# Fitting a helical minibinder to a PhoU domain

The helical surface considered here, on a PhoU domain-containing protein from Thioclava dalianensis, mixes nonpolar side chains with many acidic ones and a few arginines. A binder must cover the nonpolar surface without leaving nearby charges stripped of water and unpaired.

Target sequence: MVLYAELGERGAERVISLAMEDLAETLVGIETAAACGDRAQLTERLSHMEDLADQVGLTSMVVVARDLLNCIASGDGTAQAAVLARLMRVADRSLTEVWDLGDLRL

Starting 85-residue minibinder: MSEEEARRRIRERLDELEEDLDELFRESSEIIQRALSLVAELGRRNPSPEVAILYAQIRRANWDHIKKYYRMRRIIIELKELVEQ

Predicted complex (target, then binder):
Amino acid sequence: MVLYAELGERGAERVISLAMEDLAETLVGIETAAACGDRAQLTERLSHMEDLADQVGLTSMVVVARDLLNCIASGDGTAQAAVLARLMRVADRSLTEVWDLGDLRL
Amino acid sequence: MSEEEARRRIRERLDELEEDLDELFRESSEIIQRALSLVAELGRRNPSPEVAILYAQIRRANWDHIKKYYRMRRIIIELKELVEQ
Repeated sequence: MVLYAELGERGAERVISLAMEDLAETLVGIETAAACGDRAQLTERLSHMEDLADQVGLTSMVVVARDLLNCIASGDGTAQAAVLARLMRVADRSLTEVWDLGDLRL
Repeated sequence: MSEEEARRRIRERLDELEEDLDELFRESSEIIQRALSLVAELGRRNPSPEVAILYAQIRRANWDHIKKYYRMRRIIIELKELVEQ
């Protein structure tokens, strides 16, 4: 709500569109880092994604990003794989439904 | 044609483009989700490197498709703002 109040509808949509573009690019980076076993890159990109998702109010993405970071920190490879798969599904839903839900108003 | 009339027609075209882009994105997202679901189910029934590669390829195409959609939407917004100056 604050974003719409400060920027107007068009300004808020521009900021949201920029954030969604960055989130989509970050997800590619997450998938690549996970496939390469690059733990440092995976952690860095997940933290970036968590910050972006929080800024635009994508609560489900924030929760699953935190869960994955915890799995990485604990070293549980089976949990990490499962949560990564869930992250990809949640992210896909969140990024494709942003305008349809109307409850992503900032 | 006056400058004001040209700006109005450009705004109308940008509105039409935005509507078409949003509809295209919704329709293509549904098809991609269907494809991801089918390949994921195939991978559960018959695990193979080929199915895993195909799934990853579709998922990467999906992220690129989403990224381009939001980029194009932002460009349309910027053009609308320029026309109204």

All structures and binding effects below are computed estimates that no experiment has tested. Each mutant is compared with the parent sequence, the best design up to that point. Mutations always refer to the binder, whose second helix supplies most of the starting interface.

## 1. A56→I + R71→K + R73→E + E81→T

All four positions lie on helix 2. A56 has no persistent partner, R71 forms a salt bridge with target E21, R73 pairs with target E13 and touches W99, and E81 meets target R10 and R14. The combination is predicted to diminish binding sharply, and the mutant cannot be placed reliably. Putting an acid near target E13 may contribute, but the mutations cannot be judged separately.

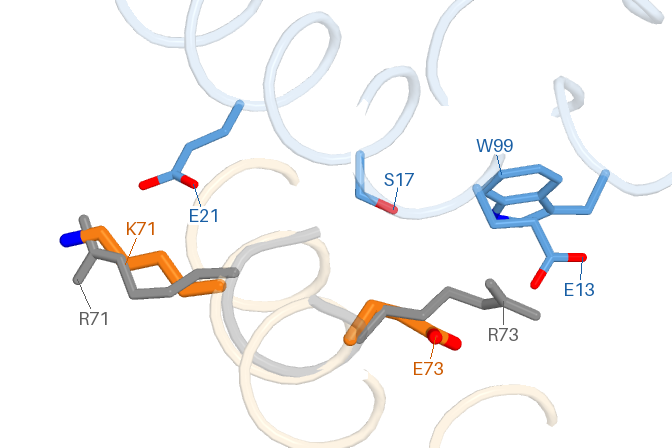
R73→E and R71→K, overlaid on the parent's pose near target E13, E21 and W99, with old side chains gray, new ones orange and target residues blue. Throughout, dashed lines are the polar contacts of just the one model drawn; the description keeps to bonds found in a majority of the models.

## 2. R73→L

Binder R73 offers its charge to target E13 and also lies against target W99. Substituting leucine is predicted to be deleterious. No dependable binding geometry emerges, which suggests that a branched hydrocarbon cannot stand in for a long, positive side chain here.

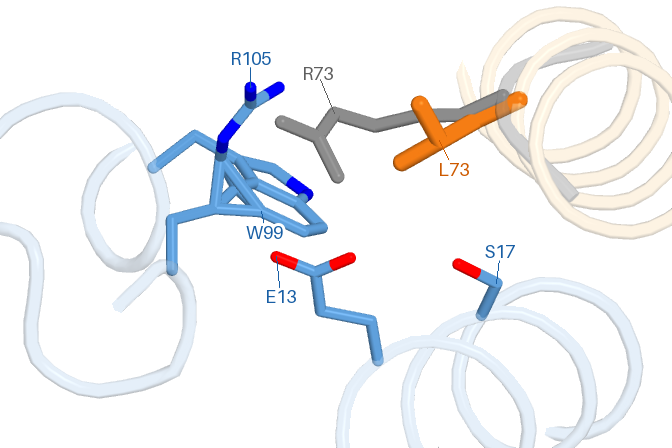
R73→L beside target E13, S17, W99 and R105.

## 3. Y70→F

Midway along helix 2, Y70 sits among target S17, M20, E21, L95, V98 and W99, hydrogen bonding to the L95 backbone. Removing its hydroxyl is predicted to be neutral. Phenylalanine keeps these neighbours except L95, while binder R71 loses its salt bridge to target E21. The ring appears to matter more than the hydroxyl.

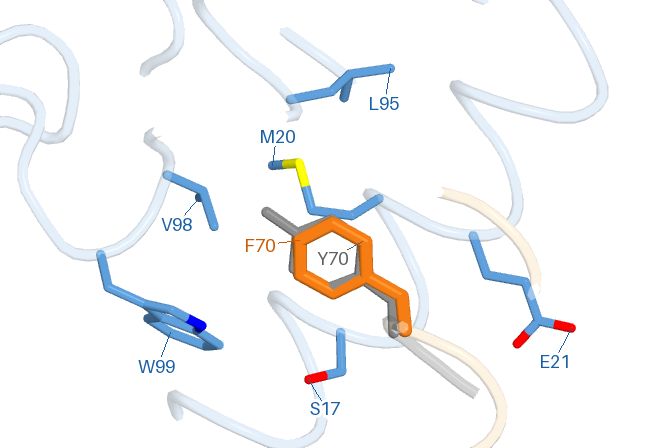
Y70→F among target S17, M20, E21, L95, V98 and W99.

## 4. R73→W

Tryptophan replaces the arginine spanning target E13 and W99. The modelled interface deteriorates severely, leaving the binder's placement uncertain. Like leucine, tryptophan lacks the charge, and its rigid bulk may be an additional burden.

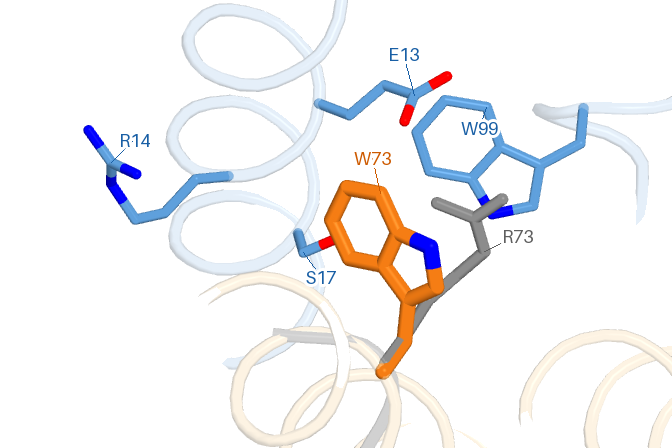
R73→W, overlaid on the parent's pose near target E13, R14, S17 and W99.

## 5. Y69→V

Y69, on helix 2, touches and hydrogen bonds to target W99. Shortening it to valine is predicted to boost binding. Valine still touches W99, and helix 1 now joins in: binder L21 and F25 rest against the tryptophan, and binder D22 hydrogen bonds to it. The smaller residue probably makes room for both helices to enclose W99. This mutant becomes the parent sequence.

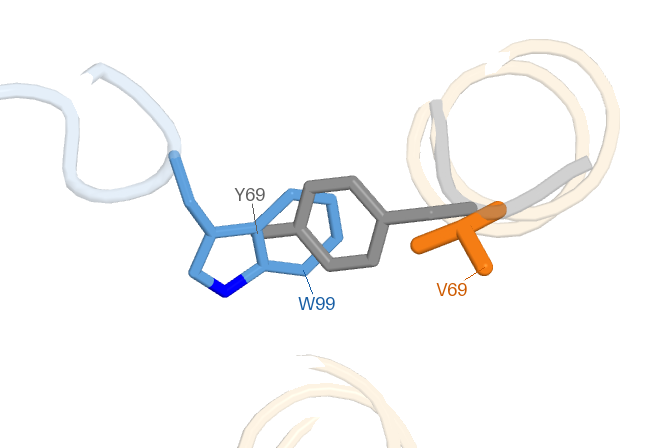
Y69→V next to target W99.

## 6. W63→L

In the parent sequence, W63 of helix 2 contacts target L27, V28, E31 and M88 and hydrogen bonds to D92. With leucine there, the modelled interface improves. Only the target L27 and V28 contacts remain, and binder D22 comes near the like-charged target D103, so the contacts do not explain the gain. Tryptophan may simply fit this patch awkwardly. L63 is carried forward.

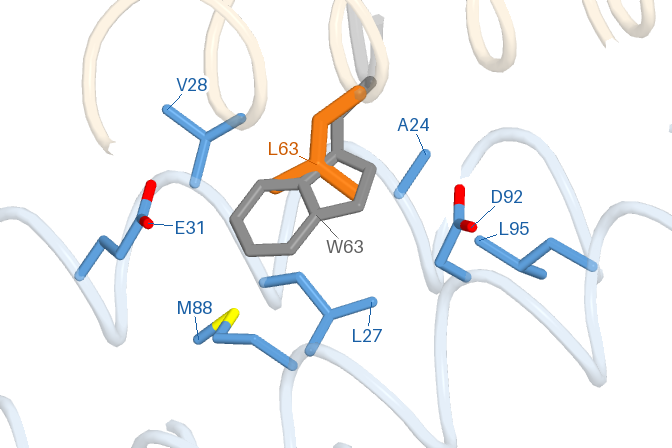
W63→L facing target L27, V28, E31, M88 and D92.

## 7. D22→P + K67→F + Y70→H + R74→F

D22, on helix 1, hydrogen bonds to target W99. On helix 2, K67 and R74 pair with target E25 and E21 respectively, while Y70 lies against target S17, M20, L95 and W99. This set is predicted to be strongly deleterious, and no trustworthy complex results. Proline disrupts helices and phenylalanine cannot form salt bridges, so several causes are plausible.

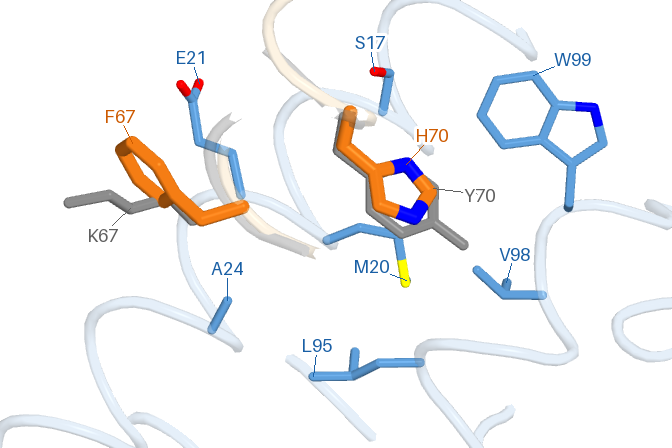
Y70→H and K67→F near target M20, E21, A24, L95 and W99.

## 8. D22→H + F25→I + R74→W + E84→S

D22 and F25 flank target W99 from helix 1, with F25 also touching T96. R74 and E84 form salt bridges to target E21 and R10 respectively. Together the mutations are predicted to diminish binding greatly. H22 and I25 still touch target W99, and W74 lies against target R14 and L18, but the D22 hydrogen bond and both salt bridges disappear. The new packing probably fails to repay those losses.

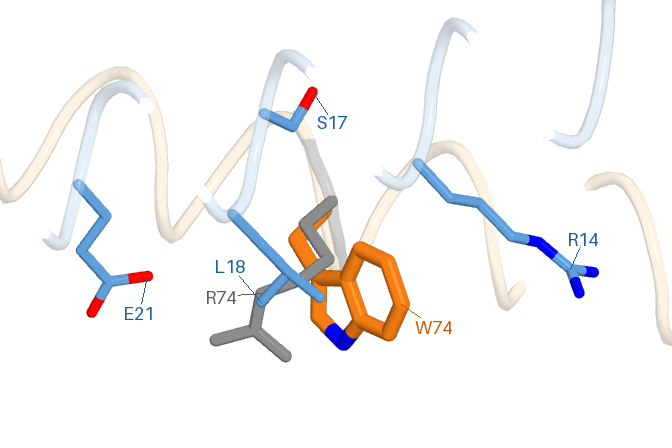
R74→W beside target R14, S17, L18 and E21.

## 9. E81→M

Near the end of helix 2, E81 touches target R10 and pairs with R14. Methionine is predicted to leave binding about the same. It keeps the R10 contact, while binder E78 takes up a salt bridge to target R14 and binder R71 regains one to target E21. Neighbouring charges apparently compensate. The parent sequence retains E81.

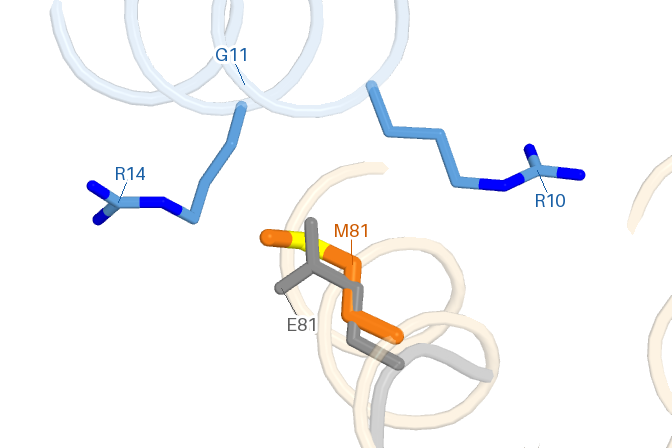
E81→M near target R10, G11 and R14.

## 10. R59→N

R59, earlier in helix 2, rests against target M88. The change to asparagine is predicted to be neutral. N59 only grazes target E31 and M88, suggesting that the long arginine contributes little. The mutation is not adopted at this step.

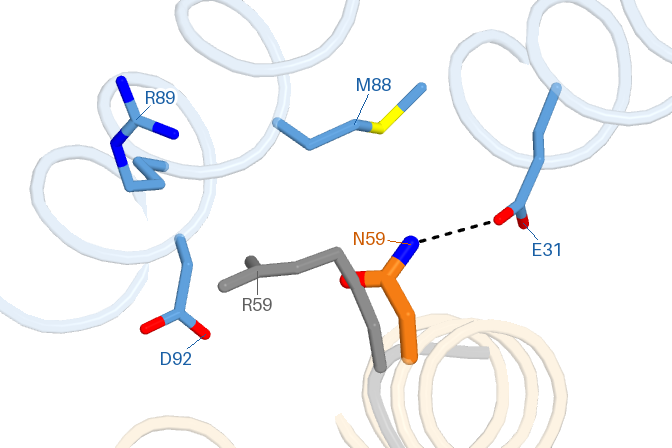
R59→N near target E31, M88, R89 and D92.

## 11. A56→S + R59→N + R60→I + Y70→F

A56 has no lasting partner and R59 touches target M88. R60 meets target V28, E31 and T32, pairing with the glutamate, and Y70 hydrogen bonds to the target backbone at L95 and W99. The combination is predicted to be beneficial.

S56 now hydrogen bonds to target E31, I60 lies against that same residue, and N59 keeps the M88 contact. F70 sits among target S17, M20, V98 and W99. Because R59→N and Y70→F were each neutral alone, the new arrangement around E31 is a plausible source of the gain, although no mutant isolates it. All four mutations enter the parent sequence.

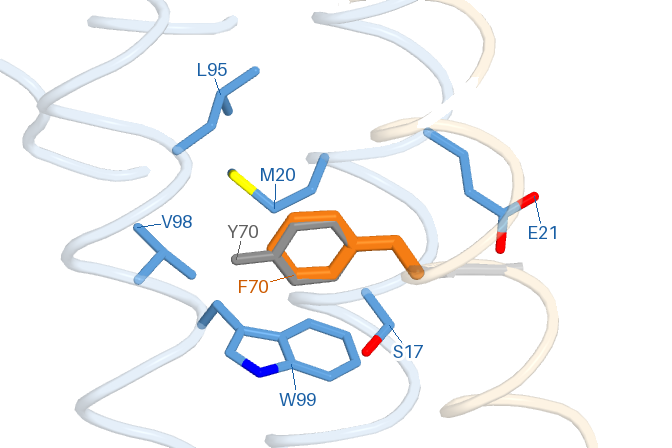
Y70→F among target S17, M20, E21, L95, V98 and W99.

## 12. K67→R + F70→L + I77→V + E78→I

K67 pairs with target E25, and F70 occupies the site around target M20 and W99. Farther along helix 2, I77 touches target R10, E13 and R14, and E78 touches R14. The modelled interface deteriorates markedly. R67 reaches target A24 and E25 without a salt bridge, L70 loses target S17 and V98, and neither V77 nor I78 holds a contact. The losses may add up along the helix.

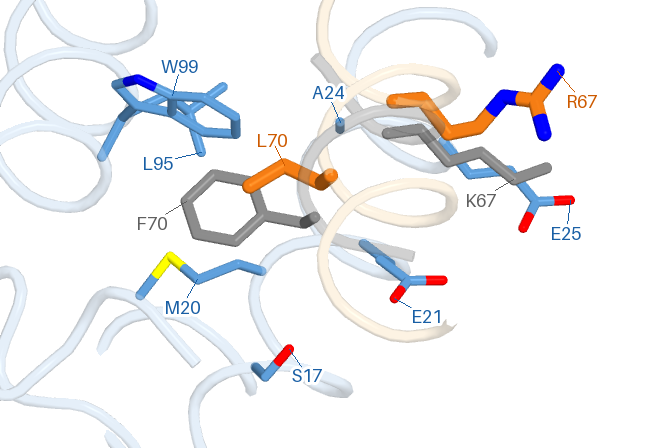
F70→L and K67→R near target M20, E21, A24, E25 and W99.

## 13. L63→F

L63 touches only target L27 and V28. Phenylalanine is predicted to boost binding. Its ring gives up V28 but reaches target A24, L27, M88, A91, D92 and L95, spanning two helices. It plausibly fills this largely nonpolar hollow better than leucine while avoiding the bulk of tryptophan. F63 joins the parent sequence.

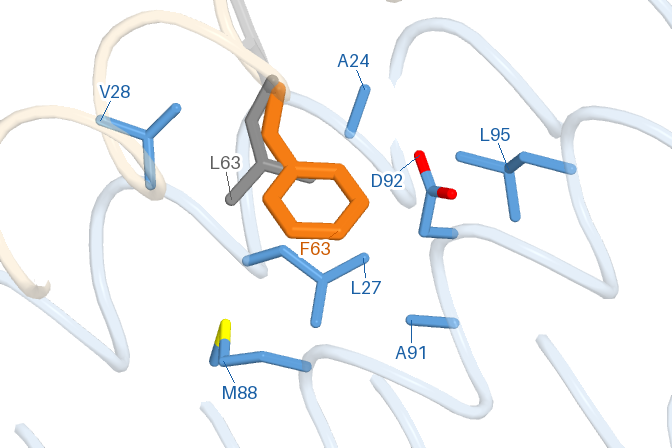
L63→F among target A24, L27, M88, A91, D92 and L95.

## 14. R73→K

R73 now lies against target W99 and G102 and hydrogen bonds to the W99 backbone, with no salt bridge to E13. Lysine is predicted to be neutral. It keeps only the packing against W99, so that hydrogen bond seems dispensable. Beside the earlier leucine and tryptophan results, this suggests a preference for a flexible, positive side chain. R73 stays.

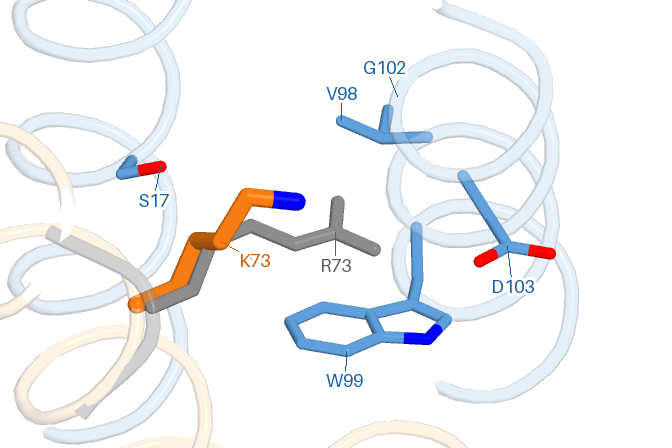
R73→K near target V98, W99, G102 and D103.

## 15. N62→S + F70→N + E78→Q + E81→F

N62 hydrogen bonds to target D92, F70 contacts target M20, V98 and W99, and E78 and E81 both meet target R14. This mutant is predicted to be highly deleterious. S62, Q78 and F81 only brush the target, while N70 loses V98 but gains a backbone hydrogen bond with target S17. Putting a small amide in the ring's nonpolar site is one likely cost among several.

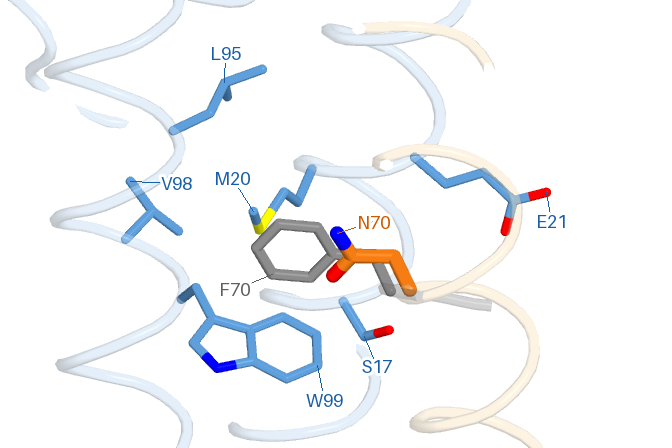
F70→N among target S17, M20, V98 and W99.

## 16. E84→D

At the tip of helix 2, E84 pairs with target R10. With aspartate, the modelled interface is essentially unchanged. The salt bridge survives, so either acid apparently reaches its partner. The parent sequence keeps E84.

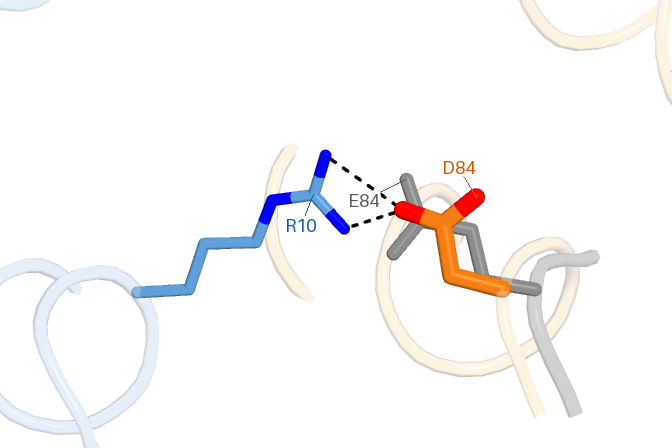
E84→D beside target R10.

## 17. F25→V

F25 leans from helix 1 onto target T96 and W99. Valine is predicted to have little effect on binding. It touches only W99, and binder D22 loses its hydrogen bond to that residue, suggesting that neither lost interaction is essential. F25 is retained.

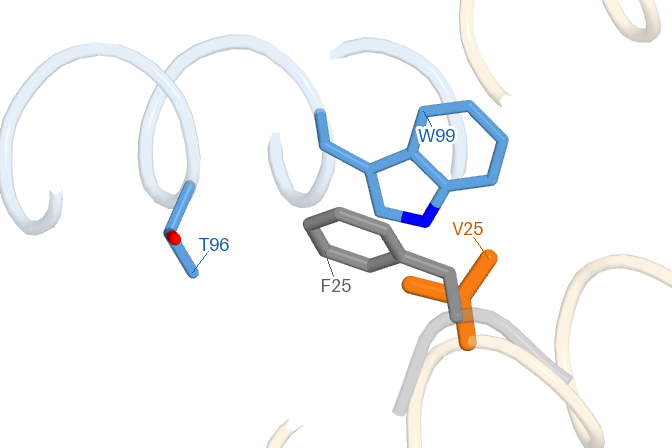
F25→V next to target T96 and W99.

## 18. R71→K

R71 lies against target E21 without forming a salt bridge. The exchange is predicted to be neutral. Lysine preserves the charge and the contact and adds a backbone hydrogen bond with E21, so the two bases seem interchangeable here. R71 remains.

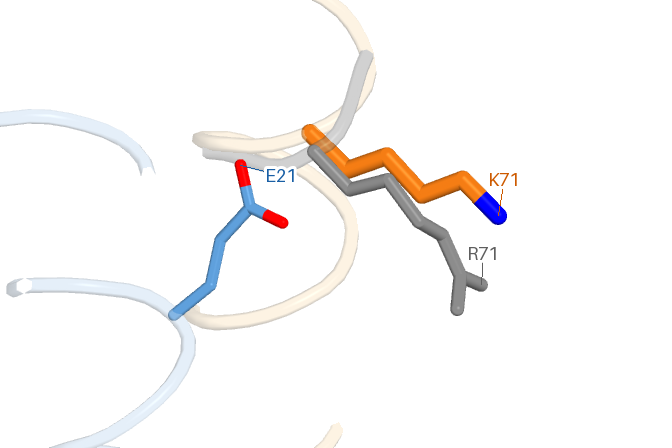
R71→K beside target E21.

## 19. D22→M + I60→H + N62→R + I66→W

D22 and N62 hydrogen bond to target W99 and D92 respectively. I60 touches target E31, and I66 sits against target A24 and L95. The mutations are predicted to diminish binding substantially. W66 reaches target L27, A91, D92 and L95, and M22 touches W99, but H60 and R62 scarcely engage. Both hydrogen bonds vanish, as does one from binder Q33 to target D92. Tryptophan may crowd the hollow used by binder F63, though its effect is not isolated.

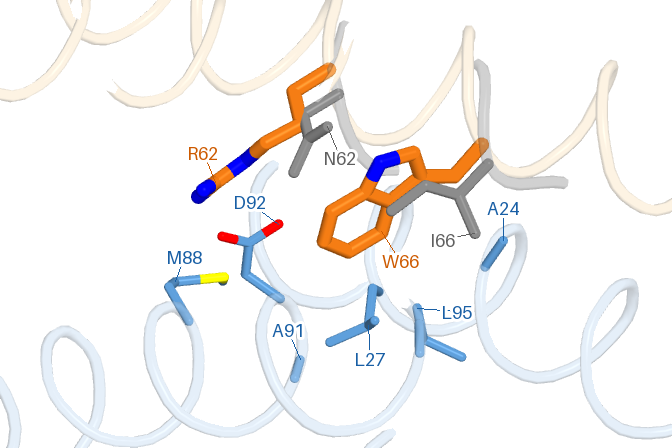
I66→W and N62→R near target L27, M88, A91, D92 and L95.

## What the target asks of a binder

The best design is mutant 13, which carries A56→S + R59→N + R60→I + W63→F + Y69→V + Y70→F relative to the start. It is predicted to bind far better, with a confidently modelled interface.

Final sequence: MSEEEARRRIRERLDELEEDLDELFRESSEIIQRALSLVAELGRRNPSPEVAILYSQINIANFDHIKKVFRMRRIIIELKELVEQ

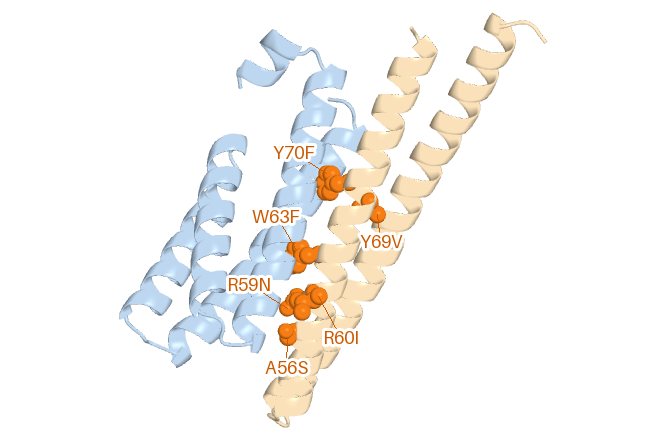
The final complex, with the target pale blue, the binder pale orange and side chains that differ from the start shown as orange spheres.

The predictions favor a nonpolar centre with carefully sized side chains. Binder position 63 does best with phenylalanine in the hollow around target L27, M88 and L95, with I66 alongside. Position 70 accepts phenylalanine or tyrosine against target M20, V98 and W99. At position 69, valine is preferred to tyrosine, apparently letting helix 1 share W99.

Around this centre, the models favor arginine or lysine at 73 and retain binder K67 and R74 opposite target E25 and E21. Binder S56 and N62 supply hydrogen bonds to target E31 and D92, and acids at the end of helix 2 face target R10 and R14. Positions 25, 59, 71, 81 and 84 each tolerate the single substitution tried.

The predictions argue against leucine or tryptophan at 73 and against the bulkier original residues at 63 and 69. Nonpolar residues at 74 and replacements of F70 or Y70 by leucine, histidine or asparagine also warrant caution, although they appear only in combinations that fare poorly.